The starting design is a nanobody modelled against a bacterial addiction module antidote protein of the HigA family.

Target sequence: MKKLTPIHPGNILLEEFLVPLSINMRQLALAIHVPSGRISQIINGKRDITVNTAYRLGKYFRTGPEFWLNLQQQYNLRINFEDWNQIKSTVPFCDHLAA

Starting nanobody: QVQLQESGGGLVQAGGSLRLSCAASGGNYSIYSAGWFRQAPGKEREFVAASLFFLDRTYYADSVRGRFTISRDNAKNTVYLEMNSLKPEDTAVYYCAATARDSDGNRTGPPEKFWGQGTQVTVSS

This is the structural model for those sequences.
Amino acid sequence: MKKLTPIHPGNILLEEFLVPLSINMRQLALAIHVPSGRISQIINGKRDITVNTAYRLGKYFRTGPEFWLNLQQQYNLRINFEDWNQIKSTVPFCDHLAA
Amino acid sequence: QVQLQESGGGLVQAGGSLRLSCAASGGNYSIYSAGWFRQAPGKEREFVAASLFFLDRTYYADSVRGRFTISRDNAKNTVYLEMNSLKPEDTAVYYCAATARDSDGNRTGPPEKFWGQGTQVTVSS
Repeated sequence: MKKLTPIHPGNILLEEFLVPLSINMRQLALAIHVPSGRISQIINGKRDITVNTAYRLGKYFRTGPEFWLNLQQQYNLRINFEDWNQIKSTVPFCDHLAA
Repeated sequence: QVQLQESGGGLVQAGGSLRLSCAASGGNYSIYSAGWFRQAPGKEREFVAASLFFLDRTYYADSVRGRFTISRDNAKNTVYLEMNSLKPEDTAVYYCAATARDSDGNRTGPPEKFWGQGTQVTVSS
């Protein structure tokens, strides 16, 4: 089974969209009306893609906002898997549903 | 190393059509997008069209939308640009571009972009 490394959605933005389309960070920031520092932070994996940014990217690239939010959500789940292991050991199953 | 070879350029009257081809060869690379850019004399290179294989989507510059169609033939490692209703403003050197990764690895390095040498398209009135 192949091992998957978590990939920040900013890496997807850079490598699957900006590089192939020859769009630099300044051009993107101007096109979607956000500060260029925000784009830089997202691409470098230092900032999450928020709902507002997801709408802007989703419109611009015609992916819809869910594409970006799903990438962000999957990344967050993968990088926090150790938290899940801890939570599983301490949070019980709901007991309201006794047969 | 990916090598890209454009063909199909030439002289055509306004309103006419041309089909550009871009054949990819060489290297142990996995190409994941391909597209066309153009550069008129004295101007910066500009985006024309691209096919992003990951999403199976195509993108076009506003100036060519509805007139140009990008397509690909994976069996031949070839990307096409069908150019219809050509205008004198479309006169430029057209460059094929591809983005690829080393095919024997994961996403462990930056992607590489490869360019063809260009093919001249001249649209006369």

Residues are numbered sequentially along each chain, without an antibody numbering scheme. All structures and outcomes here are model predictions, untested by experiment.

The nanobody sits against a mostly helical surface. Its CDR2 loop covers a hydrophobic patch formed by the target's Phe17, Pro20, Leu21, Phe61 and Phe67, while framework residues Phe37 and Phe47 rest on the target's Ser22 and Leu21, respectively. Side chains from CDR1 and CDR3 meet the target's acidic Glu15 and Glu16.

## Step 1: R101Y

What happens when R101Y puts a tyrosine into CDR3? By the model, the variant is far less likely to bind than the starting design, which remains the running best.

The binder's Arg101 forms salt bridges with the target's Glu15 and Glu16. With tyrosine there, the model finds no reliable pose. A neutral ring cannot pair with carboxylates as arginine does, so the lost charge is a plausible cause.

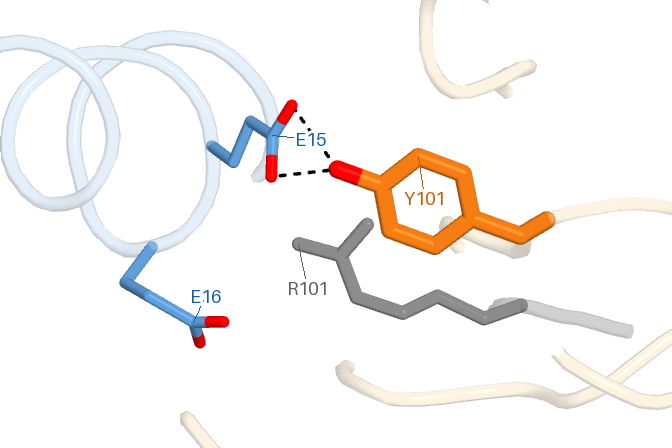
R101Y beside the target's Glu15 and Glu16, with the old side chain gray, the new one orange and target residues blue. Dashes in these pictures mark polar contacts in a single prediction; some don't hold up in repeat predictions, and the text doesn't count them.

## Step 2: A50L and P111N

How does the design take A50L in CDR2 together with P111N in CDR3? Its predicted chance of binding drops sharply, and neither substitution is kept.

The binder's Ala50 only grazes the target's Leu21, and its Pro111 rests against the target's Glu15. The variant cannot be placed with confidence. Leucine may crowd the interface, or asparagine may loosen a loop that proline stiffens; this step cannot separate the two.

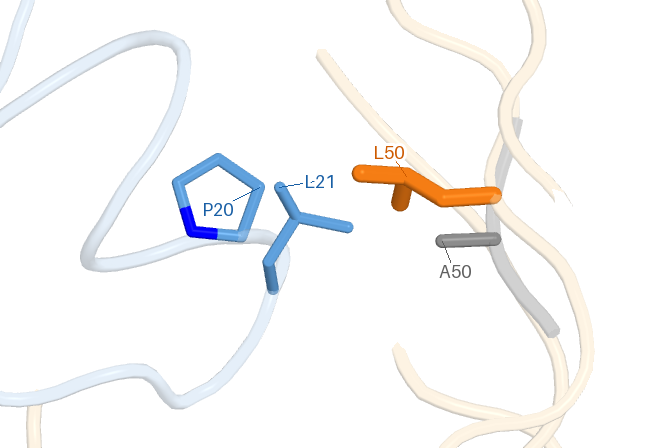
A50L near the target's Pro20 and Leu21.

## Step 3: T99P

What does T99P do near the start of CDR3? It makes binding much less likely in the model, so the running best stands.

The binder's Thr99 lightly touches the target's Val19 and Pro20, and the proline variant has no dependable pose. Such light contact hardly explains the loss. Proline restricts the backbone and removes its amide hydrogen, which may distort the loop.

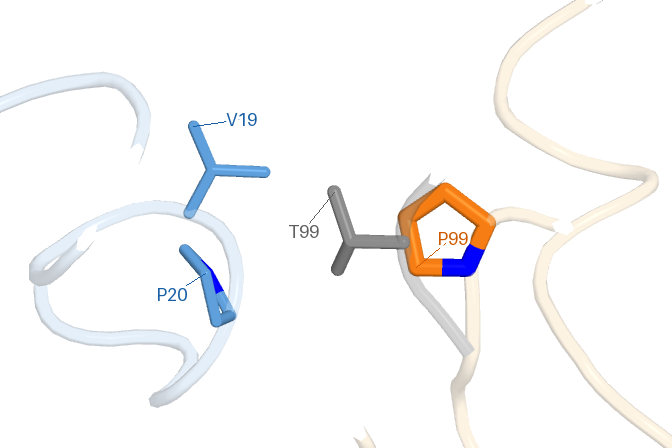
T99P near the target's Val19 and Pro20, with the variant laid onto the earlier design's pose.

## Step 4: K113F

How does K113F, late in CDR3, fare? The model finds this variant far less likely to bind, and it is dropped.

The binder's Lys113 hydrogen-bonds to the target's Ser22 and to the backbone of Val19 and Pro20. With phenylalanine, no convincing pose emerges. Although those target residues include hydrophobic ones, their backbone oxygens probably call for a donor, which a phenyl ring lacks.

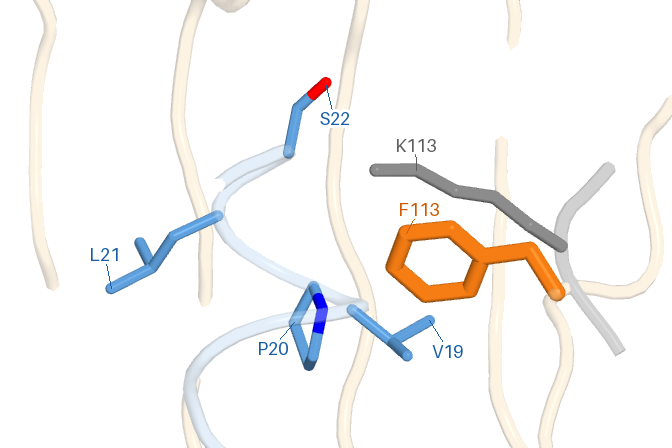
K113F beside the target's Val19, Pro20, Leu21 and Ser22.

## Step 5: Y32I and R107G

What follows from pairing Y32I in CDR1 with R107G in CDR3? Binding becomes less likely, by the model, and the running best is unchanged.

The binder's Tyr32 hydrogen-bonds to the backbone of the target's Glu15 and leans on Glu16, whereas isoleucine only brushes them. The binder's Arg107 forms salt bridges with those glutamates and a hydrogen bond with the target's Asn11, whereas glycine makes no lasting contact. Either loss of polar contact could be responsible.

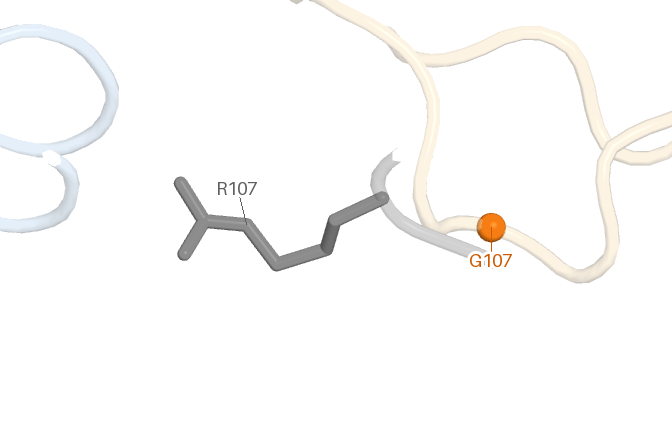
R107G, with the old binder laid onto the new pose and no target residue close enough to be drawn.

## Step 6: F54L and R107P

What about F54L in CDR2 combined with R107P in CDR3? This pair is predicted to be less likely to bind and is set aside.

The binder's Phe54 lies against the target's Phe67, and its Arg107 reaches the target's Asn11, Glu15 and Glu16. The variant's placement is uncertain, so its contacts cannot be read. Proline removes a charge and constrains CDR3, while leucine trims a hydrophobic side chain, and this step alone cannot assign the blame.

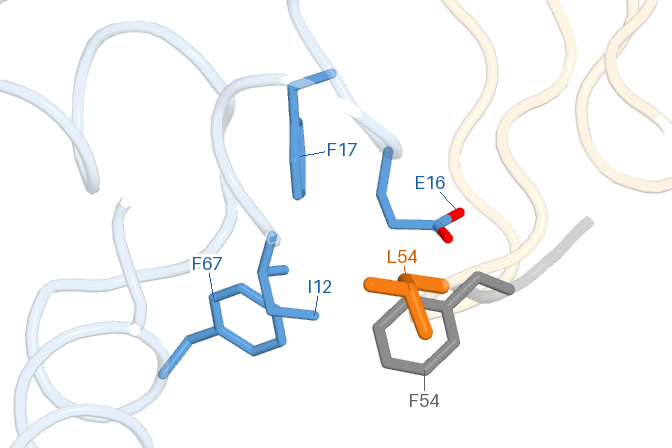
F54L among the target's Ile12, Glu16, Phe17 and Phe67.

## Step 7: Y32R and T108N

Where do Y32R in CDR1 and T108N in CDR3 lead? Together they make the nanobody more likely to bind, by the model, and the variant becomes the running best.

The binder's Arg32 trades tyrosine's packing and hydrogen bond for a salt bridge with the target's Glu16. Its Asn108 skims the target's Thr5, where threonine has no stable contact. Elsewhere, the binder's Arg57 now packs against the target's Arg62. A positive charge suits this acidic spot, but the gain belongs to the pair of substitutions.

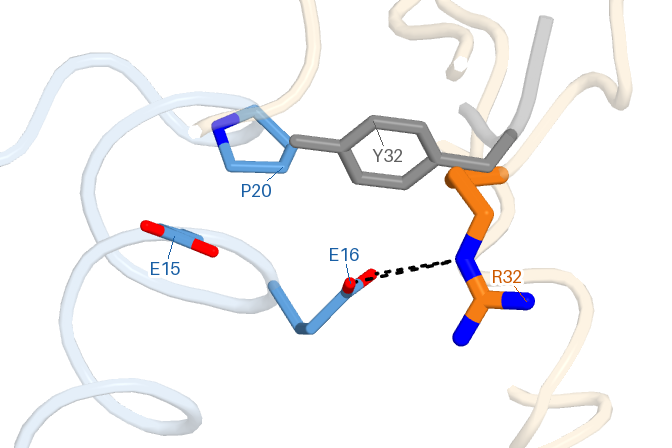
Y32R beside the target's Glu15, Glu16 and Pro20.

## Step 8: Y59L

What is the effect of Y59L in CDR2? Modelled binding is far less likely than for the running best, so tyrosine stays.

The binder's Tyr59 packs against the target's Leu21 and Phe61 and hydrogen-bonds to the Phe61 backbone. Leucine keeps only the Leu21 contact, presumably because it is shorter and has no hydroxyl. The wider interface shifts too: despite some new packing, the binder's Phe54 loses the target's Phe67, its Arg57 stops packing on Arg62, and its Arg101 loses the salt bridge to Glu16.

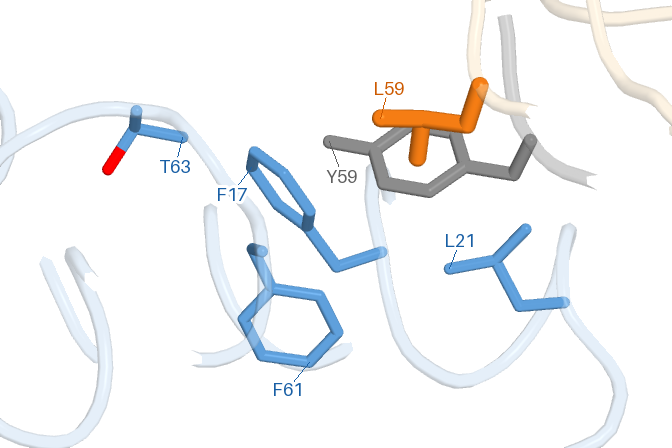
Y59L among the target's Phe17, Leu21, Phe61 and Thr63.

## Step 9: L55V

How does the model respond to L55V in CDR2? It rates the variant more likely to bind, and valine is carried forward in the new running best.

Like leucine, the binder's Val55 sits against the target's Phe17 and Phe67. The difference appears next door, where the binder's Phe54 gains contact with the target's Ile12. A more compact side chain may let the loop settle better on the hydrophobic patch.

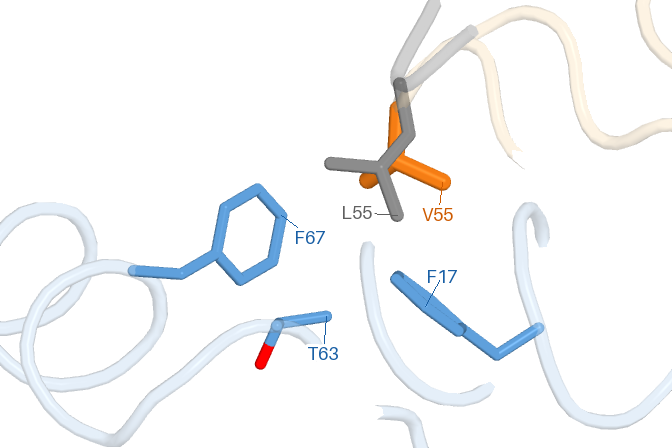
L55V near the target's Phe17, Thr63 and Phe67.

## Step 10: S33N

What comes of S33N in CDR1? The variant is less likely to bind, according to the model, and serine is retained.

Both serine and asparagine rest on the target's Pro20, while farther away the binder's Pro110 loses a contact it has with the target's Glu15 in the running best. These contacts do not clearly explain the result. The larger amide may fit poorly against the nonpolar proline ring.

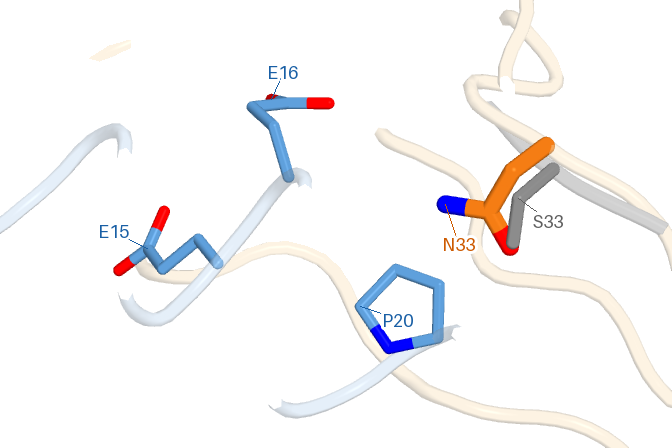
S33N near the target's Glu15, Glu16 and Pro20.

## Step 11: P110Y

What does P110Y bring to CDR3? The model finds the variant about as likely to bind as the running best, which stays in place.

The binder's Pro110 packs against the target's Glu15, and tyrosine lies against the target's Leu14 instead. One contact seems to substitute for the other, suggesting a tolerant position.

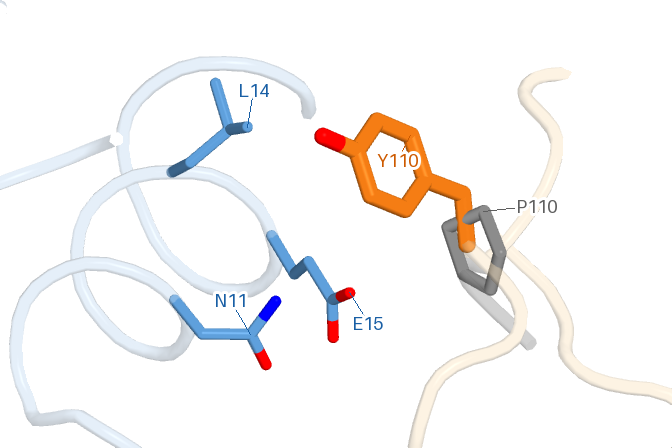
P110Y near the target's Asn11, Leu14 and Glu15.

## Step 12: V55M

How does V55M in CDR2 compare? Predicted binding becomes less likely, so the running best keeps valine.

The binder's Val55 touches the target's Phe17 and Phe67, but methionine reaches only Phe67. The binder's Arg57 also shifts its packing from the target's Arg62 to Thr63. Valine, leucine and methionine are all hydrophobic, so shape probably decides here, with the short, branched side chain fitting best.

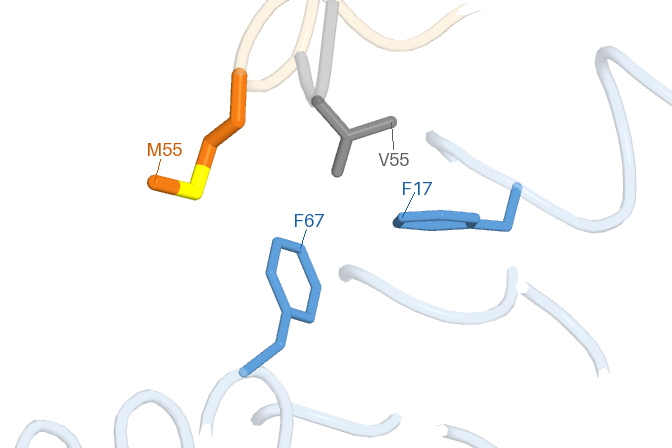
V55M beside the target's Phe17 and Phe67.

## Step 13: L52F and R107T

What results from L52F in CDR2 alongside R107T in CDR3? By the model, the pair is much less likely to bind, and both substitutions are discarded.

The binder's Leu52 nestles among the target's Phe17, Pro20 and Leu21, while its Arg107 by now only grazes the target's Ile7. The variant has no trustworthy pose. A bulky ring may overfill leucine's space, though an effect of threonine cannot be excluded.

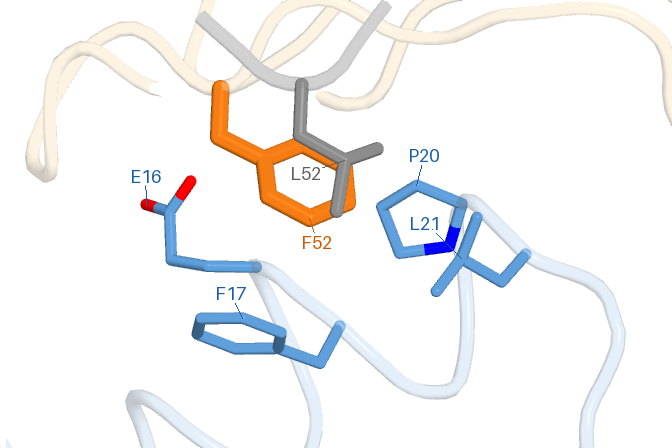
L52F among the target's Glu16, Phe17, Pro20 and Leu21.

## Step 14: L52K and T99Y

What if L52K in CDR2 comes with T99Y in CDR3? The computed likelihood of binding falls steeply, leaving the running best as it is.

The binder's Leu52 lies on the target's Phe17, Pro20 and Leu21, and its Thr99 now packs against Pro20. The model cannot settle on a pose for the variant. Lysine would bring a charge into a nonpolar site and tyrosine would add bulk beside it, so either could upset the fit.

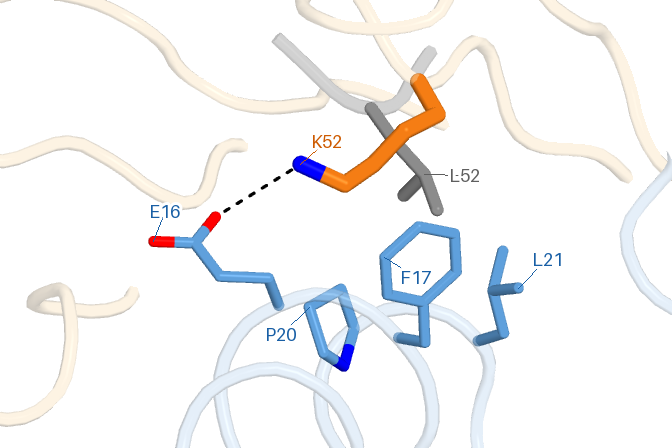
L52K among the target's Glu16, Phe17, Pro20 and Leu21.

## Step 15: R32S

What does R32S do in CDR1? It leaves the design less likely to bind, by the model, and arginine stays.

The binder's Arg32 forms a salt bridge with the target's Glu16, which serine scarcely reaches. The binder's Arg107 picks up a bridge to Glu16, apparently without making up the loss, and its Arg57 stops packing on the target's Arg62. Since Asn108 is unchanged, this step supports a contribution from Arg32 itself.

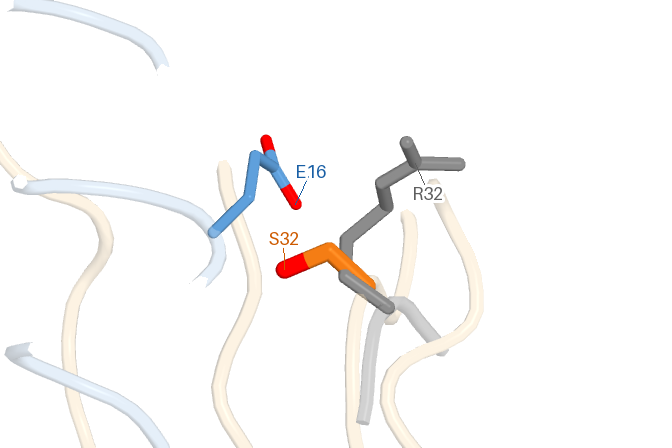
R32S beside the target's Glu16.

## Step 16: F54L

How does F54L in CDR2 fare on its own? The model judges it more likely to bind, and it joins the running best.

The binder's Phe54 touches the target's Ile12, Glu16 and Phe67. Leucine keeps Glu16 and Phe67 but gives up Ile12, and the binder's Pro110 loses the target's Glu15, so the contacts do not explain the gain. The result hints that R107P causes the setback in step 6, although the surrounding sequence differs.

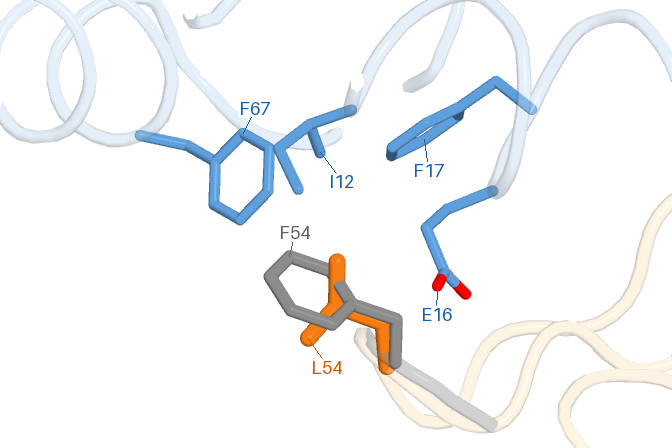
F54L among the target's Ile12, Glu16, Phe17 and Phe67.

## What this target wants

The best design overall carries Y32R, F54L, L55V and T108N. By the model, it is far more likely to bind than the starting design, and its interface is predicted with confidence.

Final nanobody: QVQLQESGGGLVQAGGSLRLSCAASGGNYSIRSAGWFRQAPGKEREFVAASLFLVDRTYYADSVRGRFTISRDNAKNTVYLEMNSLKPEDTAVYYCAATARDSDGNRNGPPEKFWGQGTQVTVSS

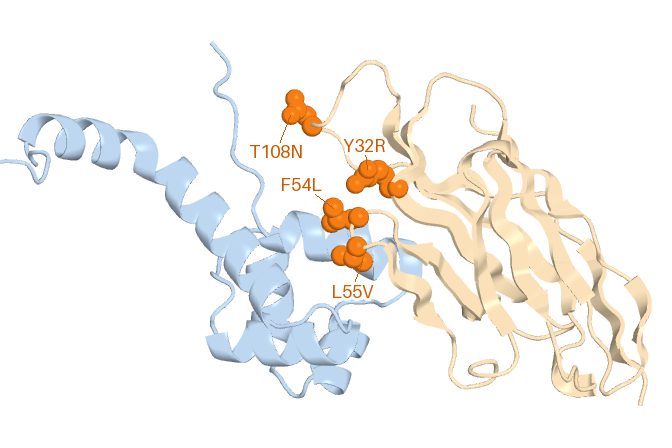
The whole final complex, with the target pale blue, the binder pale orange and the side chains that differ from the start as orange spheres.

The predictions favor modest aliphatic side chains over the target's hydrophobic patch: the binder's Leu52 on Phe17, Pro20 and Leu21, its Leu54 on Phe67, and its Val55 on Phe17 and Phe67. At binder position 59 they favor tyrosine, which both packs against the target's Phe61 and hydrogen-bonds to its backbone.

Around that patch, the predictions favor arginine at binder positions 32 and 101, facing the target's acidic Glu15 and Glu16, and lysine at 113, donating hydrogen bonds to the target's Val19 backbone and Ser22. The binder's small Ser33 suits the target's Pro20, while position 110 accepts either proline or tyrosine.

The predictions disfavor serine at 32, asparagine at 33, methionine at 55, leucine at 59, proline at 99, and aromatic rings in place of the charges at 101 and 113. Bulk or charge at 52 and replacements of Arg107 also look risky, though these are tested only alongside other substitutions.